Target, Translation machinery-associated protein 16-like from Hydroidolina (possibly a single domain of it): MPKAEKIKKGKSNKEIHPNSRKASQISKSIHKQEKKQKQKEHLNERQKALREKLFWFKCEIEPVKDKYSLIEVSELILKYINRFEKRIDEIEKLNKLNEELGRHGQAHSAEYSALKLVREKETNLINDGCFEAPDITNRVVVKVLRDWSGELKDLPKIKLKCFKKMSGNSEDNILQ

Starting nanobody (VHH): EVQLVESGGGLVQAGGSLRLSCVASGIFISMYTMAWYRQPPGNERDWVATIFYDRTFYADSVKGRFTVSRDNAKNTLYLQMNSLEPEDTATYYCWDGFNDIWGQGTLVTVSS

Backbone model:
């Protein structure tokens, strides 16, 4: 188990600012991730992706608000799903310009495909399946999320809920 | 394979500026948390700055002087360092927080 060199003792515990501490702690948690087997990398990738999602919600919840309505959660989930739209728009504008200039191929095609795939998967989950997010309609979950350091070991303490659009709810985007 | 290559370090007088670059391959930095760390001579590695989606975070010791940014088209992370002080002397490392990959570092020396 060759993890000693990946656990670099140079990581600082001297955090002074709350926002700096949040970002530093998610970085430390990922750095301490053990690299045991290539076969486990897919499982670790899913947990790392969930941590990134939950940390996004941690950064979005308000410091003094103890719970969220379903409408408020719906708004946050839609904001999350659209988190890559600026980059997608940038690539699309570049590709449109290149086409007008007669250039062949697609700029950043691998990145563009990856971003669109993530958006499509998450949109399908909210429309037809189950979009997992922290259950911040519950004040206990909000408190746990707010106090979470970003470490993978504490990820199971954050209760998740599956959110899905209600049938026929195209106008209000109300979830259940 | 993910690789991060830092550049832009060097010797600079106190009060000066440097811009560090970190060119990434094997990942799209637009999709991942990226950070800068530094290791002063004879000391442990300290966190400097993080970029997380549209948010940036800074250690208090560099806030207002350093700016982290990225150019997604060039797949490059930057650290603009202004008002440099001798205490900023360190080897600076780029870090991919998702894959836990480090660059090899670039040395910054700030002389008084």
């Amino acid at each position: 188990m060759p993890k000693a060199e990946k656990i670099k003792k140079g990581k600082s515990n001297k955090e002074i600012h709350p926002n700096s501490r949040k970002a530093s702690q998610i970085s430390k948690s990922i750095h301490k991730q053990e690299k045991k087997q290539k076969q486990k990398e897919h499982l670790n990738e899913r947990q790392k992706a969930l941590r990134e999602k939950l940390f996004w919600f941690k950064c979005e919840i308000e410091p003094v608000k103890d719970k969220y309505s379903l409408i408020e959660v719906s708004e946050l989930i839609l904001k999350y799903i659209n988190r890559f739209e600026k980059r997608i728009d940038e690539i699309e504008k570049l590709n449109k310009l290149n086409e007008e200039l007669g250039r062949h191929g697609q700029a950043h095609s691998a990145e563009y495909s990856a971003l669109k795939l993530v958006r499509e998967k998450e949109t399908n989950l909210i429309n037809d399946g189950c979009f997992e997010a922290p259950d911040i309609t519950n004040r206990v979950v909000v408190k746990v999320l707010r106090d979470w350091s970003g470490e993978l070991k504490d990820l199971p303490k954050i209760k998740l809920k599956c959110f899905k659009k209600m049938s026929g709810n195209s106008e209000d985007n109300i979830l259940q | 394979e993910v690789q991060l290559v830092e550049s832009g370090g060097g010797l600079v007088q106190a009060g000066g500026s440097l811009r560090l670059s970190c060119v990434a391959s094997g990942i799209f930095i637009s999709m991942y948390t990226m950070a800068w760390y530094r290791q002063p001579p004879g000391n442990e590695r300290d966190w400097v700055a993080t970029i997380f989606y549209d948010r940036t975070f800074y250690a208090d010791s560099v806030k207002g002087r350093f700016t982290v940014s990225r150019d997604n088209a060039k797949n490059t992370l930057y650290l603009q360092m202004n008002s440099l002080e001798p205490e900023d002397t360190a080897t600076y490392y780029c870090w991919d927080g998702f894959n836990d990959i480090w660059g090899q570092g670039t040395l910054v020396t700030v002389s008084s």

The site was mostly helical, with the target's aromatic Phe55, Trp56 and Phe84 among charged residues such as Lys48, Glu52, Glu60 and Glu111. All three CDRs of the nanobody reached it. Numbering runs sequentially along each chain, without an antibody scheme. Every structure and outcome here was computed rather than measured.

Each round was compared with the parent sequence, the best design up to that point. Swapped residues are the nanobody's, and those they touch are the target's.

Round 1 combined F28V and Y53N. Phe28 in CDR1 had rested on Ala110 and Glu111, and Tyr53 in CDR2 on Trp56, Arg83 and Phe84. Predicted affinity decreased sharply. The variant could not be placed reliably, and the effects of removing the two rings could not be separated.

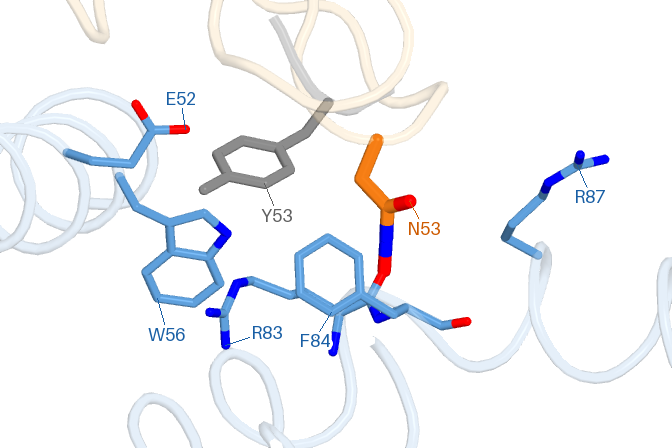
Y53N near the target's Trp56, Arg83 and Phe84, with the old side chain gray, the new one orange and target residues blue. Each close-up shows one of several predicted models, with close polar atoms joined by dashes; the text follows the consensus of the predictions, so the two can differ.

Round 2 tried Y53Q alone, taking the ring off Trp56, Arg83 and Phe84. The variant ranked about level with the parent sequence. In a shifted pose, Gln53 only grazed Arg83 and Phe84, suggesting that the tyrosine's packing contributed little overall.

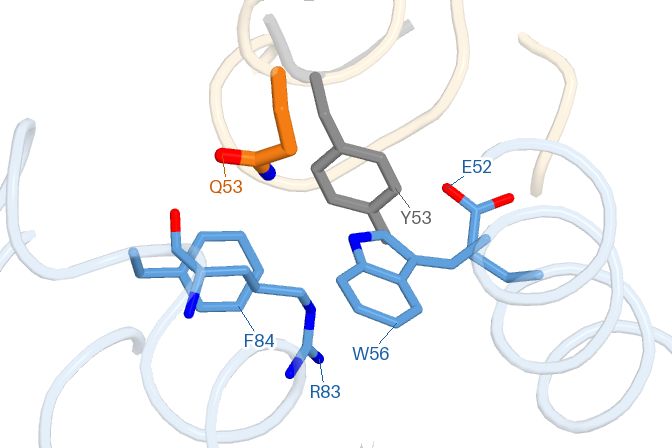
Y53Q with the target's Trp56, Arg83 and Phe84.

Round 3 paired F28H, at the Ala110 and Glu111 contact, with D100L in CDR3, where Asp100 had no lasting partner. This was a much poorer predicted binder. Leu100 reached Lys48, Arg51 and Leu152, but His28 kept only Glu111. The nanobody moved, its Met31 leaving Phe84 and its Arg55 leaving Cys59, losses that may have outweighed the new packing.

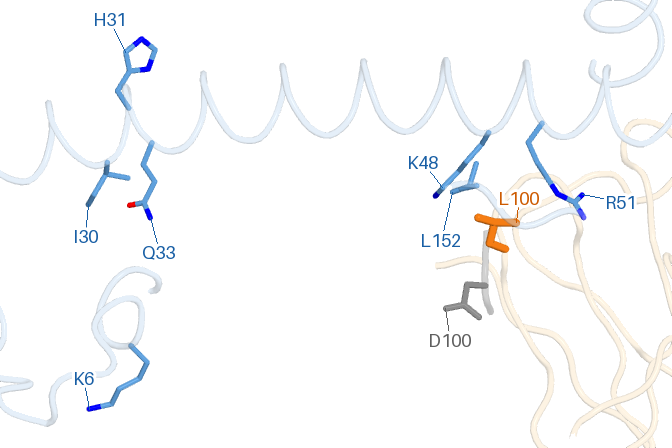
D100L with the target's Lys48, Arg51 and Leu152.

In round 4, F28I alone replaced the ring lying on Ala110 and Glu111. It came out far behind in the prediction. Ile28 lost Ala110, and the nanobody's Arg55 slipped off Cys59 and sat near the like-charged Lys79. Hydrophobicity alone was apparently insufficient, and the flat ring may have helped set the whole pose.

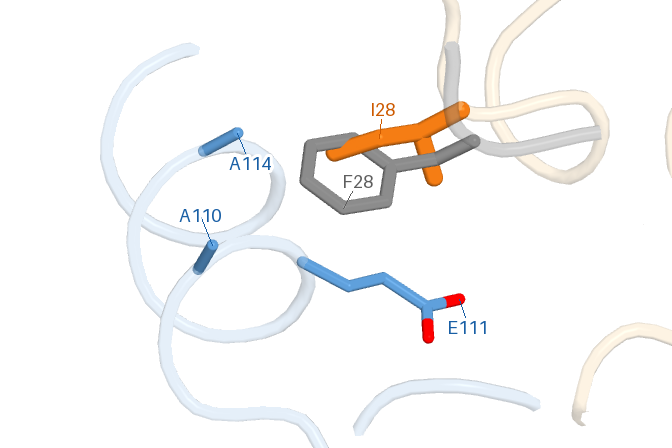
F28I with the target's Ala110, Glu111 and Ala114.

Round 5 made F28Y, again over Ala110 and Glu111, and F98L, where CDR3's Phe98 had lain against Lys48 and Ala49. The pair was expected to reduce affinity greatly. No dependable pose emerged to show whether the added hydroxyl, the lost ring or both were responsible.

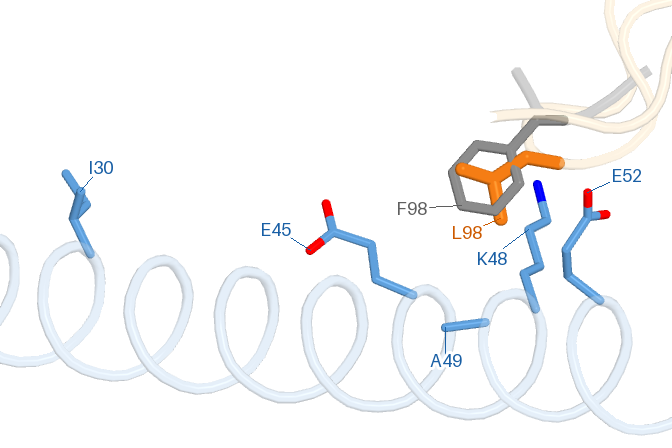
F98L with the target's Glu45, Lys48, Ala49 and Glu52.

Round 6 joined R55A with D100N. Arg55 in CDR2 had formed a salt bridge with Glu60, packed against Cys59 and hydrogen-bonded to its backbone, while Asp100 had no regular contact. The variant ranked far lower, and its placement was uncertain. Losing the salt bridge was a plausible cause, though neither swap was tested alone.

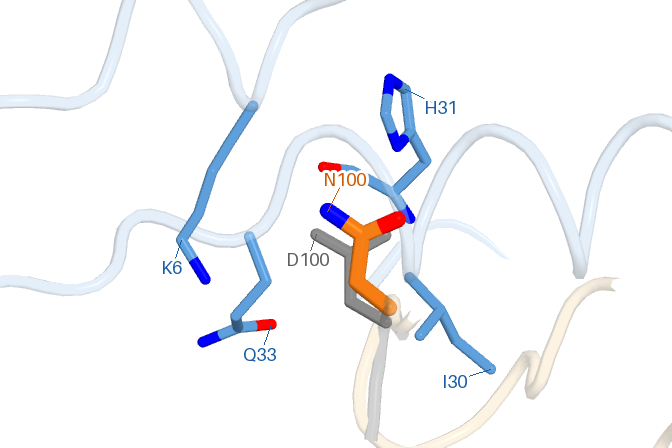
D100N overlaid on the parent sequence's pose, with the target's Lys6, Ile30, His31 and Gln33.

Round 7 introduced Y53T where the tyrosine met Trp56, Arg83 and Phe84. Predicted affinity hardly changed. Thr53 packed against Arg83 and Phe84 and hydrogen-bonded to the Arg83 backbone. The pose adjusted, with gains in CDR1 perhaps offsetting losses in CDR2.

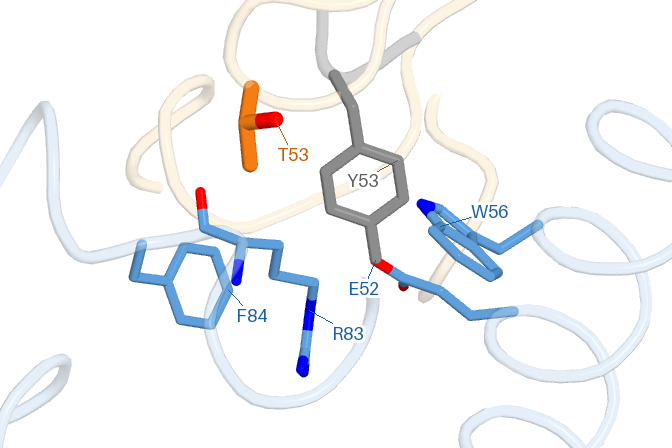
Y53T with the target's Trp56, Arg83 and Phe84.

In round 8, R55I replaced the arginine that engaged Cys59 and Glu60. The result was a poorer predicted binder. The pose moved and Ile55 only brushed those residues. Isoleucine can supply neither a charge nor a side-chain hydrogen bond, which probably explained the loss.

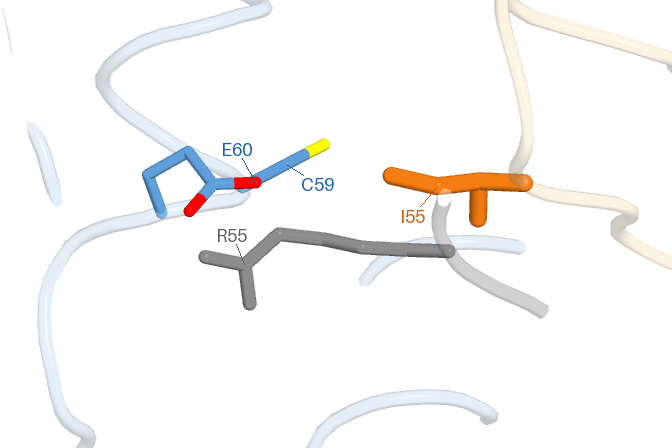
R55I with the target's Cys59 and Glu60.

Round 9 tested F28R at the Ala110 and Glu111 contact. Predicted affinity decreased steeply, and no trustworthy pose was found. Although arginine could in principle pair with Glu111, the shape of phenylalanine seemed to matter more than an opposite charge.

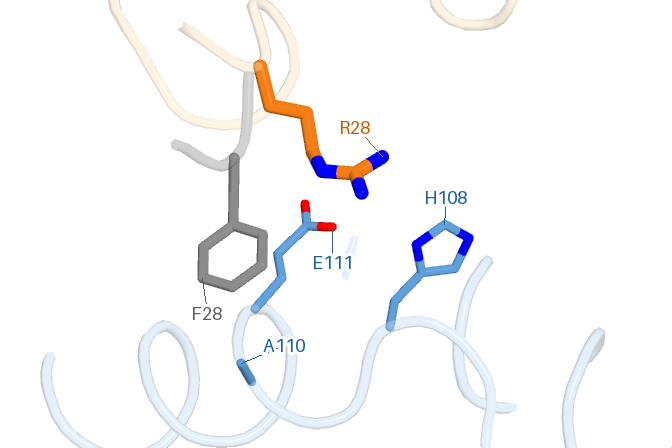
F28R with the target's His108, Ala110 and Glu111.

Round 10 combined R55V, at the Cys59 and Glu60 contact, with F57S, whose CDR2 phenylalanine had just skimmed Cys59. The variant came out well behind in the prediction, by a large margin and without a credible pose. That fitted a need for positive charge at nanobody position 55, although F57S may have contributed.

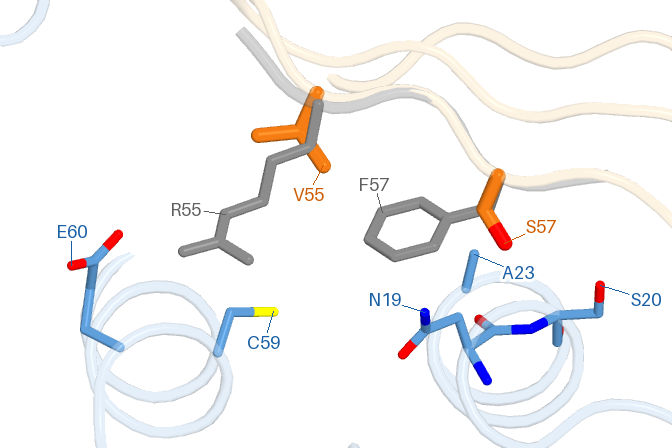
R55V and F57S overlaid on the parent sequence's pose, with the target's Cys59 and Glu60.

Round 11 made G97Q and D100Y, at CDR3 positions that had lacked stable contacts. The ranking stayed about the same. In a shifted pose, Gln97 lay against Arg51 and Tyr100 against Lys48 and Leu152. The contacts did not explain why this extra packing brought no gain.

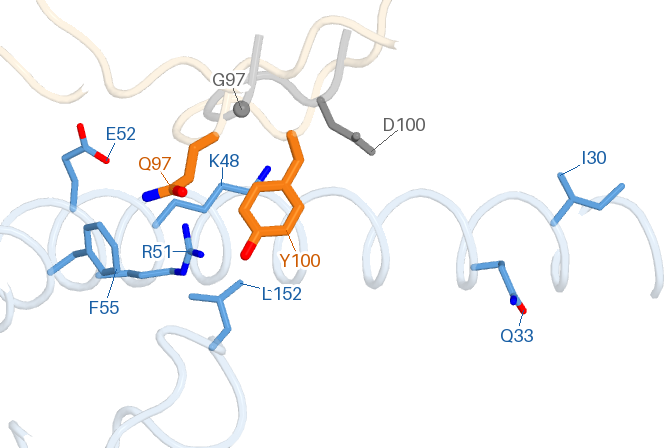
G97Q and D100Y with the target's Lys48, Arg51 and Leu152.

In round 12, F52N replaced a CDR2 ring that had packed against Glu52, Phe55, Trp56 and Cys59. Predicted affinity increased, and the variant became the parent sequence. Asn52 touched only Trp56, but the pose shifted so that the nanobody's Thr33 met Phe55 and its Tyr53 hydrogen-bonded to Glu52. The smaller side chain may have let these neighbors seat better.

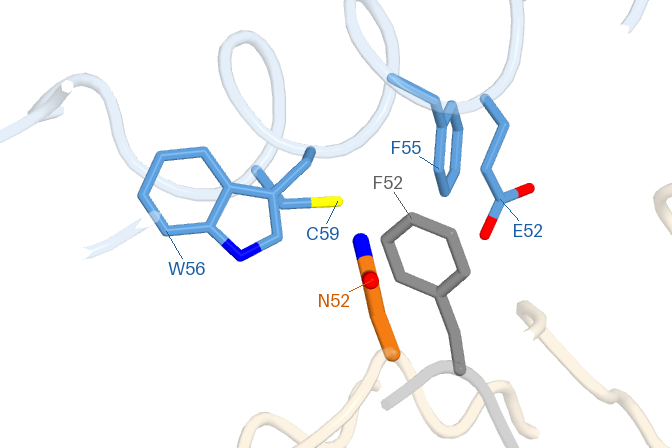
F52N with the target's Glu52, Phe55, Trp56 and Cys59.

Round 13 made M31F and T33W in CDR1. Met31 had sat against Phe84, Ala114 and Leu115, while Thr33 had touched Phe55 and hydrogen-bonded to Glu52. The design ranked much lower. Phe31 lost Phe84, and Trp33 packed against Glu52 and Phe55 but kept only the backbone hydrogen bond. Either loss could have outweighed the contacts gained nearby.

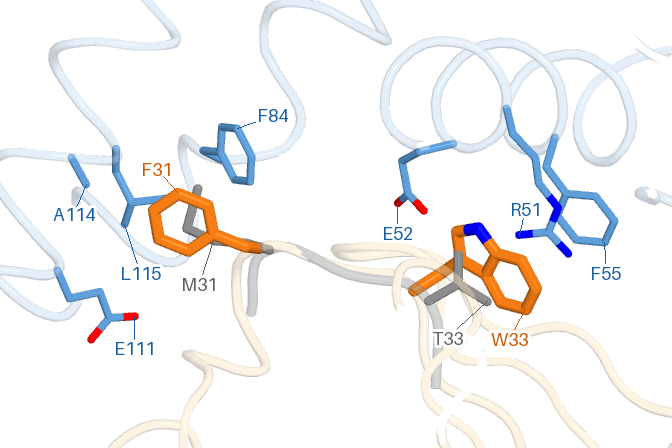
M31F and T33W with the target's Glu52, Phe55, Phe84, Ala114 and Leu115.

Round 14 brought together R55K and F98Y. Arg55 had retained its salt bridge to Glu60, and Phe98 had rested on Lys48, Ala49 and Glu52. The pair was expected to enhance affinity, and both swaps were carried forward. Lys55 kept the bridge and hydrogen-bonded to the Cys59 backbone. Tyr98 preserved the packing and added hydrogen bonds to Glu45 and, through backbone, to Arg51, while the nanobody's Asn99 bonded to Lys48. Adding polar links while keeping charge and ring probably helped, though neither swap could be credited alone.

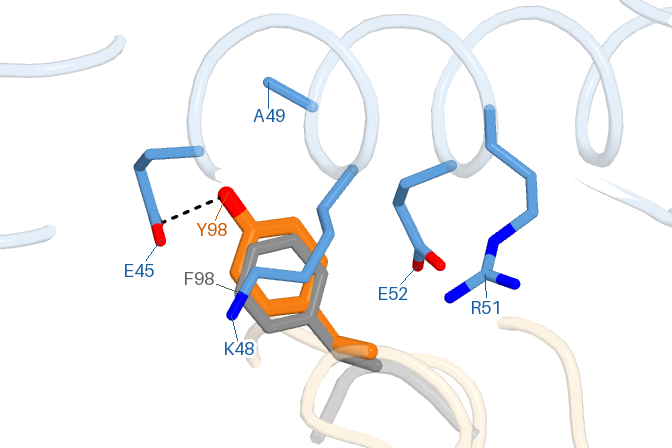
F98Y with the target's Glu45, Lys48, Ala49, Arg51 and Glu52.

In round 15, G97Y and N99D changed CDR3, where Gly97 now had a backbone hydrogen bond to Arg51 and Asn99 its bond to Lys48. This was a better predicted binder and became the parent sequence. Tyr97 kept the Arg51 bond, packed against Arg51, Phe55 and Gly150, and hydrogen-bonded to the Gly150 backbone. Asp99 formed a salt bridge with Lys48, despite lying near the like-charged Glu45. The ring's reach, the charge pairing or both may have produced the gain.

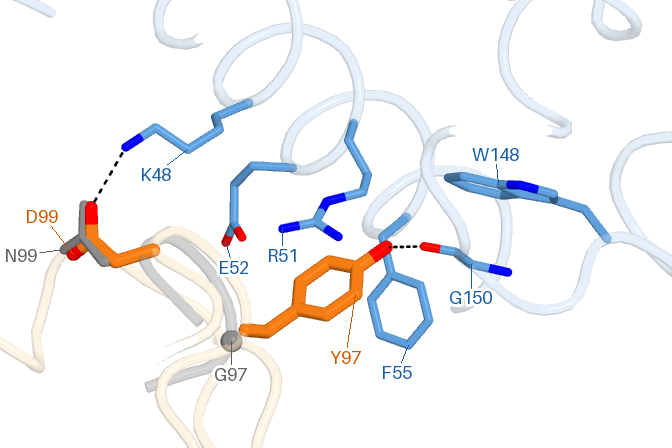
G97Y and N99D with the target's Lys48, Arg51, Phe55 and Gly150.

Round 16 made Y53D and K55R. Tyr53 had hydrogen-bonded to Glu52 and packed against Trp56, Arg83 and Phe84, and Lys55 had paired with Glu60. The prediction was essentially a tie, so the parent sequence stayed. In a shifted pose, Asp53 hydrogen-bonded to Trp56, while Arg55 kept the salt bridge and reached Trp56 and Cys59. These contacts may have compensated for the lost ring.

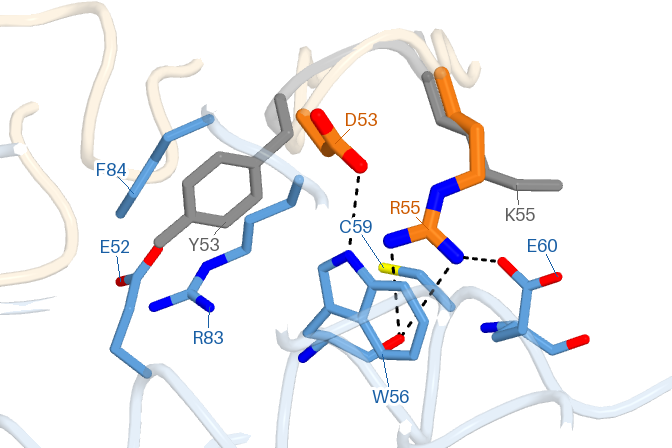
Y53D and K55R with the target's Trp56, Cys59 and Glu60.

The best design came from round 15 and carried F52N, R55K, G97Y, F98Y and N99D. It ranked far higher than the start, with a confidently predicted interface.

Final nanobody: EVQLVESGGGLVQAGGSLRLSCVASGIFISMYTMAWYRQPPGNERDWVATINYDKTFYADSVKGRFTVSRDNAKNTLYLQMNSLEPEDTATYYCWDYYDDIWGQGTLVTVSS

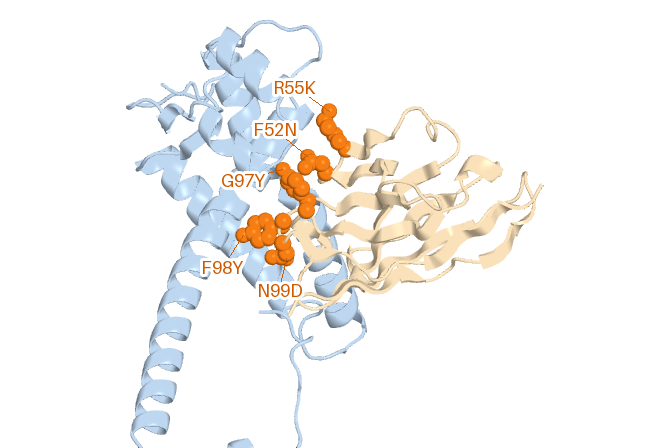
The final complex, with the target pale blue, the nanobody pale orange and side chains differing from the start as orange spheres.

Against this target, the predictions favored keeping the nanobody's Phe28 on the target's Ala110 and Glu111, since every variant replacing it fell far behind. They also favored keeping Met31 against Phe84, Ala114 and Leu115 and Thr33 bonded to Glu52, over placing bulky aromatics at both positions.

In CDR2, they preferred a smaller, polar asparagine to phenylalanine at position 52, beside the target's Trp56. Position 55 did best with lysine or arginine facing Glu60, and variants with aliphatic residues there ranked lower. Position 53 tolerated glutamine or threonine without benefit.

In CDR3, the favored combination was Tyr97 reaching the target's Arg51, Phe55 and Gly150, Tyr98 lying on Lys48 and Ala49 while bonding to Glu45, and Asp99 paired with Lys48. These swaps arrived in pairs, so their individual worth remained uncertain. Extra packing at nanobody position 100 brought no predicted gain in the combinations tried.